Target: isocitrate lyase/phosphoenolpyruvate mutase family protein from Actinomycetes.

Target sequence: MSFADPPAAEAAVSFAELHRRGEPLVLPNAWDHASAALFAQHFPAIGTTSLGVAAAHGVPDGGGLTPTLDLVRRIAHLPCMISVDIETGPVALIPYLAQLGVVGVNIEDELGPIGPVADKITAIKTMAPGIFVNARTDTHWLGADQQSTIPRLRAYLDAGADGIFVPGLTSRSAISELIDTFDAPLNVLYTPQGPTLPELAALGVARVSMGSALFRAALQAALDQILSISGRPGAQMLNYARIQSLALGQFMAE

Starting minibinder sequence: MTVKQLFVYVLDLLFDLYHVTSIDEDKDSVTISVIDLDDDDLGMSLTVYKDGSLIIADKDGKSLSYHSKNLKNKQEVLDAFEEAYDFLFR

Backbone model:
Amino acid sequence: MSFADPPAAEAAVSFAELHRRGEPLVLPNAWDHASAALFAQHFPAIGTTSLGVAAAHGVPDGGGLTPTLDLVRRIAHLPCMISVDIETGPVALIPYLAQLGVVGVNIEDELGPIGPVADKITAIKTMAPGIFVNARTDTHWLGADQQSTIPRLRAYLDAGADGIFVPGLTSRSAISELIDTFDAPLNVLYTPQGPTLPELAALGVARVSMGSALFRAALQAALDQILSISGRPGAQMLNYARIQSLALGQFMAE
Amino acid sequence: MTVKQLFVYVLDLLFDLYHVTSIDEDKDSVTISVIDLDDDDLGMSLTVYKDGSLIIADKDGKSLSYHSKNLKNKQEVLDAFEEAYDFLFR
């Protein structure tokens, strides 16, 4: 019974226990069944990437929730822990995700009012206490209202969030300030231009996720290979904006 | 059944049977919009209210109503979907 599945995901540690200061959880983000199944062979937990899922389905970023839920249904059987990006909600989805065996969600504020976001966090923890709530603030992602980062995160933790997430945060001094301010695990996105994984570990970061970076790297590698086979020069870097433009083109073209 | 269980069955069945195009939460309800897998012109919305009401409607507002207290299991929710589909489109 226990030897048919990896025991680490169910028997040894919980998803919350994987978040350790100085030994961060490295969380790959999947966009389809193949990437999820492959990552599950190498990692105890995976996340989803809303941009990657949206692009794979030809929908704009922000339209990825429905295809993300469809993906989660298809990968729920994999022997790994799954965290789902639910964007801003709806929180009514939480009982369904819990029934599928999802262990965590990312919920984001889009720089909206603190109160409604805090209320959603409390609602999630009330409906499903076993779901790890990673509360995301967009102050650094959107590059606005950055002095509100600490008040936002404090309110989300007071509301019951299990972890905090600040995508776009790369300054070592700003990361250290959050680590010193909050006991809760801090999640940041890995970026090649930012601190390395050992540097993030030394700062006390507890989770490092990838966003859409793995999706973009996979597409880049495939494109470079077929161009090389065709005798053509390599392509420009597939950044976030380039991938988003593919989804818009497919959406508009029908 | 409870409202929570109704919503879980509604979502699970809709993802199996239709193309789910949107999920929209309001203060007292959640609305799931779907289109038929084989005919994009056959669209309906399913709204689950906190009071246990389930409303299944077409784009013009023609609808059938159900309630969680009168639906005992997943099969009865599926039967409601089939009844509503026939009423709206056949």
């Amino acid at each position: 019974m226990s030897f048919a599945d990896p025991p680490a995901a169910e028997a040894a540690v919980s998803f919350a226990e994987l978040h350790r200061r100085g030994e961060p959880l490295v969380l790959p983000n999947a966009w389809d069944h193949a990437s999820a199944a492959l990552f599950a062979q190498h990692f105890p937990a995976i996340g989803t990437t809303s941009l990657g899922v949206a692009a794979a389905h030809g929908v704009p970023d922000g339209g990825g929730l429905t295809p993300t839920l469809d993906l989660v249904r298809r990968i729920a059987h994999l022997p790994c822990m799954i965290s789902v990006d639910i964007e801003t909600g709806p929180v009514a989805l939480i009982p369904y995700l819990a029934q599928l065996g999802v262990v965590g969600v990312n919920i984001e504020d889009e720089l909206g009012p603190i109160g409604p976001v805090a209320d959603k966090i409390t609602a999630i923890k009330t409906m499903a206490p076993g779901i790890f709530v990673n509360a995301r603030t967009d102050t650094h992602w959107l590059g606005a209202d950055q002095q509100s980062t600490i008040p936002r995160l404090r309110a989300y933790l007071d509301a019951g969030a299990d972890g905090i997430f600040v995508p776009g945060l790369t300054s070592r001094s700003a990361i250290s300030e959050l680590i010193d301010t909050f006991d809760a695990p801090l999640n940041v996105l890995y970026t090649p231009q930012g601190p390395t994984l050992p540097e993030l570990a030394a700062l006390g970061v507890a989770r490092v996720s990838m966003g859409s970076a793995l999706f973009r790297a996979a597409l880049q590698a495939a494109l470079d290979q077929i161009l090389s086979i065709s005798g053509r020069p390599g392509a420009q870097m597939l950044n976030y904006a380039r991938i988003q433009s593919l989804a818009l083109g497919q959406f508009m073209a029908e | 059944m409870t409202v929570k269980q109704l919503f879980v069955y509604v979502l699970d069945l809709l993802f199996d049977l239709y193309h789910v195009t949107s999920i929209d939460e309001d203060k007292d309800s959640v609305t799931i919009s779907v289109i038929d897998l084989d005919d994009d012109d056959l669209g309906m919305s399913l709204t689950v209210y906190k009071d246990g009401s389930l409303i299944i409607a077409d784009k013009d507002g023609k609808s059938l109503s159900y309630h969680s207290k009168n639906l005992k299991n997943k099969q009865e929710v599926l039967d409601a979907f089939e009844e509503a589909y026939d009423f709206l489109f056949r």

None of these binders was made or assayed, and all structures and binding effects are computed predictions.

## Step 1: Leu11Tyr

Leu11Tyr, in the binder's first helix, greatly decreased predicted affinity. Leu11 had rested against target Tyr96, whereas the variant could not be placed reliably on the target. The larger, hydroxyl-bearing ring probably did not fit a space suited to leucine. The starting design remained the incumbent.

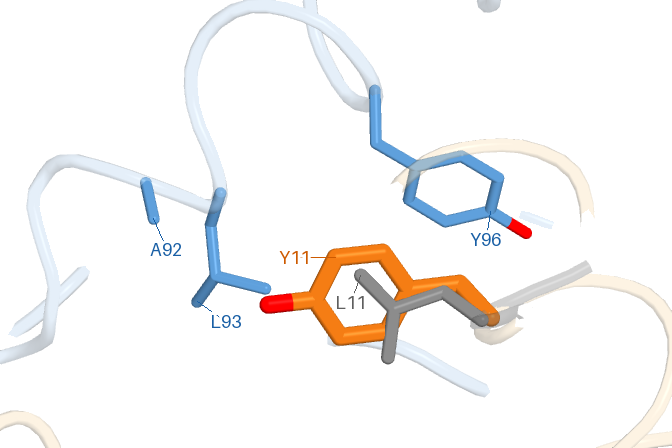
Leu11Tyr, with the old side chain in gray, the new one in orange, and target Ala92, Leu93 and Tyr96 in blue. In every panel, a dashed line is a polar contact in that particular model; a bond that most other predictions lack is treated as absent in the text.

## Step 2: Asp12Gly/Ile23Glu

The Asp12Gly/Ile23Glu variant was predicted to bind much more weakly and was discarded. Binder Asp12, in the first helix, had formed a salt bridge with target Arg73 and a hydrogen bond to target Tyr96. Binder Ile23, in the first strand, had lain against target Leu93. No dependable complex emerged for the variant. Either removing the carboxylate or placing a charge beside a leucine could have been responsible.

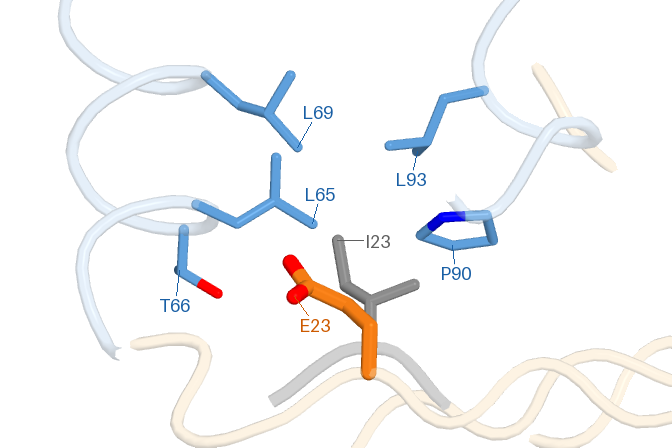
Ile23Glu laid onto the earlier design's pose, with target Leu65, Thr66, Leu69, Pro90 and Leu93.

## Step 3: Val8Met/Val30Asn

With Val8Met/Val30Asn, predicted affinity increased, and the double mutant became the incumbent. In the first helix, Val8 had contacted target Pro95 and Tyr96, and the longer methionine also reached target Phe3 and Gln99. Binder position 30, in the second strand, only grazed the target before and after. Elsewhere, binder Leu11 gained contact with target Leu93, and binder Glu25 exchanged hydrogen bonds to the backbone of target Val91 and Ala92 for a salt bridge with target Lys120. Broader packing by methionine was a plausible cause, but neither mutation was examined alone.

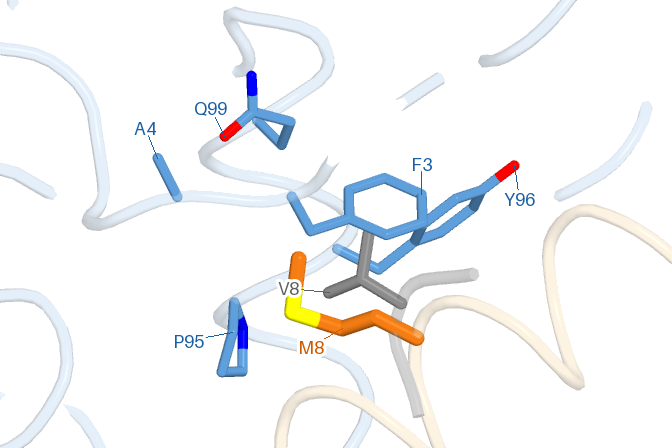
Val8Met with target Phe3, Ala4, Pro95, Tyr96 and Gln99.

## Step 4: Thr21Asn

Thr21Asn, in the first strand, decreased predicted affinity and was not kept. Both side chains made only marginal contact with target Thr66, so the contacts did not explain the result. Threonine's greater preference for strands may have mattered.

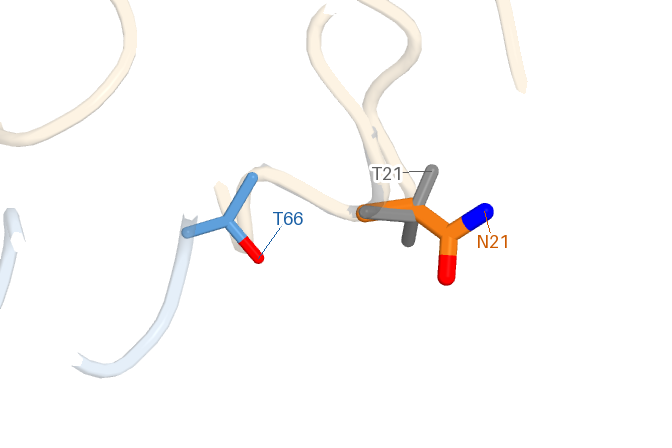
Thr21Asn with target Thr66.

## Step 5: Phe7Gly

Predicted affinity decreased sharply with Phe7Gly, and the incumbent stood. The phenylalanine had extended from the first helix to cover target Ala92, and without it no reliable binding geometry was found. Glycine presumably removed that nonpolar cover and may also have loosened the helix.

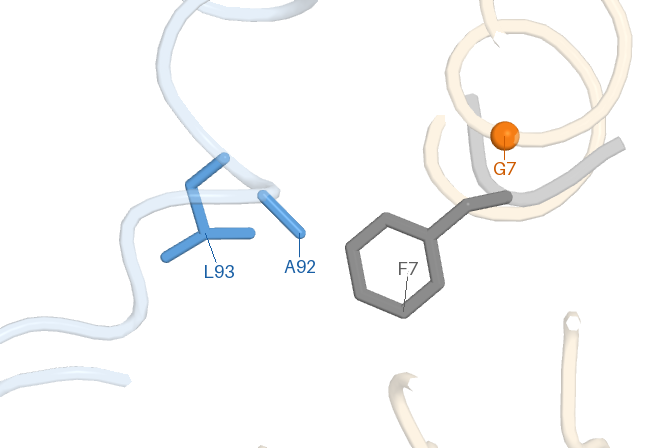
Phe7Gly with target Ala92 and Leu93.

## Step 6: Asp12Ile/Glu25Met

Asp12Ile/Glu25Met was predicted to bind far more weakly than the incumbent and was dropped. Binder Asp12 had engaged target Arg73 and Tyr96, while Glu25, in the binder's first strand, had lain against target Pro90 and paired with target Lys120. The variant's placement was uncertain. Nonpolar side chains cannot form either salt bridge, which likely contributed, although the share of each mutation was unresolved.

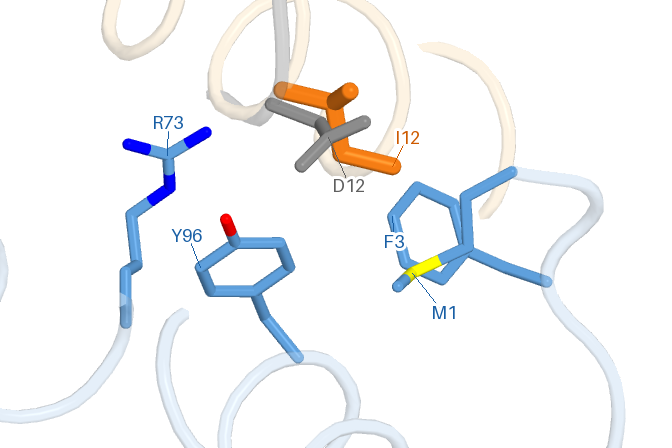
Asp12Ile laid onto the earlier design's pose, with target Met1, Phe3, Arg73 and Tyr96.

## Step 7: Tyr9Glu

Tyr9Glu, in the first helix, left predicted affinity essentially unchanged and was not adopted. Neither side chain touched the target consistently, although contact with target Leu93 passed from binder Leu11 to binder Phe7. Tolerance of a charge in place of an aromatic ring suggested that position 9 contributed little to the interface.

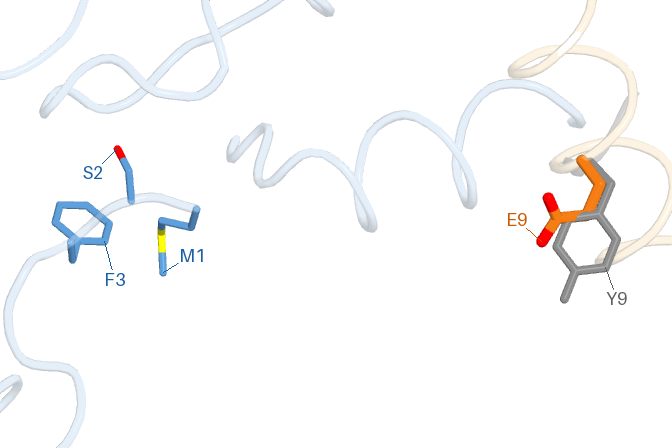
Tyr9Glu with target Met1, Ser2 and Phe3.

## Step 8: Asn30Leu

Asn30Leu produced a large decrease in predicted affinity, so Asn30 was retained. The asparagine had only brushed target Pro90 and Ala92, whereas leucine settled against Pro90. Binder Ile23 lost its own contact with that proline, and binder Glu25 gave up its salt bridge with target Lys120 for a hydrogen bond to the backbone of target Val91. The new packing appeared to come at the expense of more useful interactions nearby.

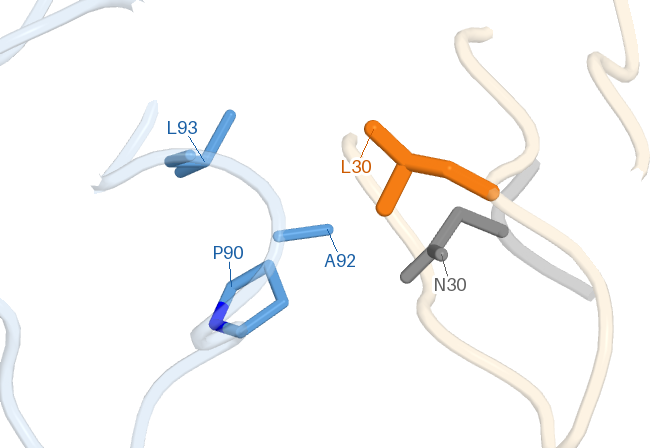
Asn30Leu with target Pro90, Ala92 and Leu93.

## Step 9: Tyr9Phe/Phe15Leu

The Tyr9Phe/Phe15Leu variant was predicted to bind more weakly and was set aside. In the first helix, Phe15 had spanned target Leu69, Asp70 and Arg73, but the smaller leucine reached only Arg73. Binder Leu11 also lost contact with target Leu93. Binder position 9 still made no lasting contact and had already tolerated glutamate, making loss of the ring at position 15 the likelier cause, though it was not isolated.

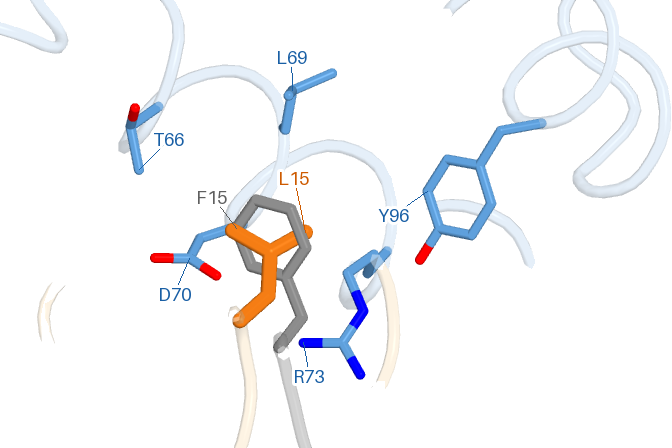
Phe15Leu with target Thr66, Leu69, Asp70, Arg73 and Tyr96.

## Step 10: Leu11Trp

Leu11Trp decreased predicted affinity steeply, leaving the incumbent in place. Leu11 had sat against target Leu93 and Tyr96, and the tryptophan variant yielded no trustworthy complex. Together with the tyrosine result, this suggested that the site accommodates an aliphatic side chain but has little room for a large aromatic one.

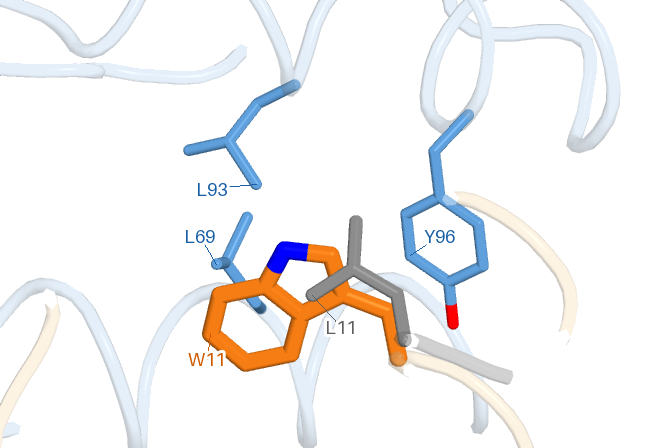
Leu11Trp with target Leu69, Leu93 and Tyr96.

## Step 11: Lys4Thr

With Lys4Thr, near the start of the first helix, the binder was predicted to bind more tightly, and this variant became the incumbent. Both residues lay against target Pro95, so the contacts offered no clear explanation. A short, uncharged side chain may meet the proline ring at a lower cost in flexibility and desolvation than lysine.

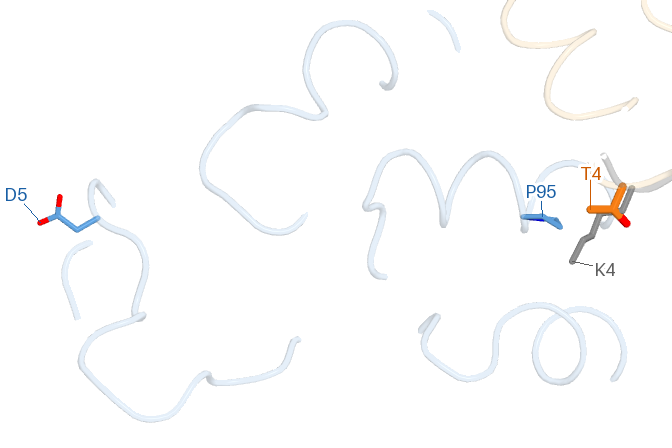
Lys4Thr with target Asp5 and Pro95.

## Step 12: Met8Tyr/Glu25Gln

A large decrease in predicted affinity followed Met8Tyr/Glu25Gln, and neither mutation was carried forward. Binder Tyr8 kept contact with target Tyr96 and Gln99 and added a hydrogen bond to the latter, but no longer met target Pro95. Binder Gln25 stayed against target Pro90 but, being neutral, lost the salt bridge with target Lys120. The backbone hydrogen bond between binder Val20 and target Thr66 also disappeared. The new hydrogen bond apparently did not offset these losses, and the effects of the two mutations could not be separated.

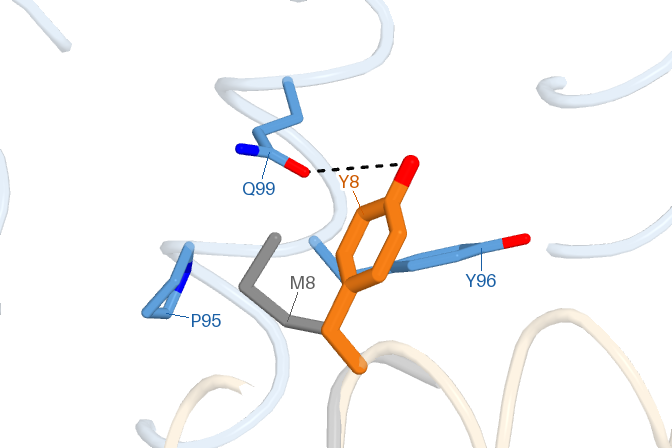
Met8Tyr with target Pro95, Tyr96 and Gln99.

## Step 13: Asn30Met

The Asn30Met variant was predicted to bind much more weakly and was rejected. Where asparagine had merely skimmed the surface, methionine pressed against target Pro90, Ala92 and Leu93, while binder Val20 lost its backbone hydrogen bond with target Thr66. As with leucine, added contact came with a loss elsewhere, suggesting that a bulky nonpolar residue here disturbs the seating of the binder's first strand.

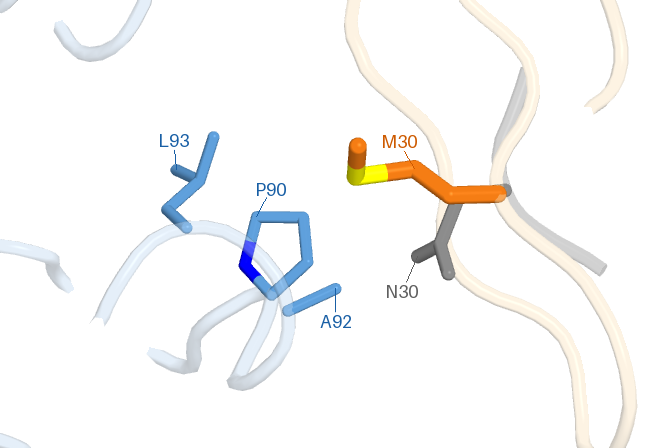
Asn30Met with target Pro90, Ala92 and Leu93.

## Step 14: Leu14Ala

Leu14Ala, in the first helix, increased predicted affinity and was incorporated into the incumbent. Neither residue made persistent contact with the target, so the interface did not account for the gain. Alanine favors helices, and its small size may have helped this helix settle against the rest of the binder.

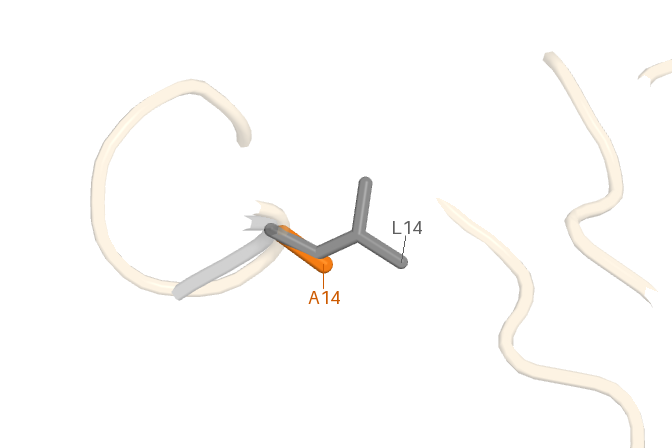
Leu14Ala, with no target residue close enough to be drawn.

## Final design and target preferences

The best design overall carried Lys4Thr/Val8Met/Leu14Ala/Val30Asn. It was predicted to bind far more tightly than the starting design, and its interface was modelled with confidence.

Final sequence: MTVTQLFMYVLDLAFDLYHVTSIDEDKDSNTISVIDLDDDDLGMSLTVYKDGSLIIADKDGKSLSYHSKNLKNKQEVLDAFEEAYDFLFR

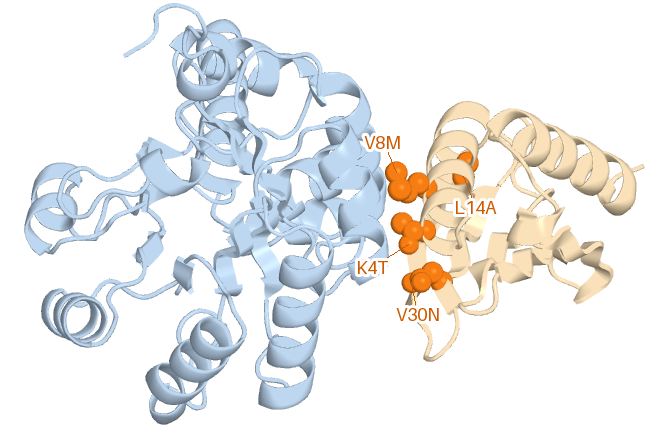
The whole final complex, with the target in pale blue, the binder in pale orange, and side chains that differ from the start as orange spheres.

Overall, the predictions favored a binder helix that presents a largely nonpolar face to the target's helices. On that face, Thr4 met target Pro95, Phe7 covered target Ala92, and the flexible Met8 spanned target Pro95, Tyr96 and Gln99. Binder Leu11 fitted against target Tyr96, and the ring of binder Phe15 lay across target Leu69, Asp70 and Arg73. The binder's first strand extended this surface with aliphatic residues: Val20 against target Thr66, supported by a backbone hydrogen bond, and Ile23 against target Thr66, Pro90 and Leu93.

The favored designs also matched the target's basic residues with acids. Binder Asp12 and Asp16 paired with target Arg73, Asp12 also hydrogen-bonded to target Tyr96, and binder Glu25 paired with target Lys120. Outside the main contacts, the best design had a small residue at binder position 14 and a compact polar one at 30, while position 9 appeared tolerant.

On the binder, the predictions argued against large aromatics at position 11, glycine at 7, asparagine at 21 and bulky nonpolar residues at 30, even where these added contact. On the less certain evidence of paired mutations, they also disfavored removing the acids at 12 and 25, losing the ring at 15, and introducing a charge at 23 or tyrosine at 8.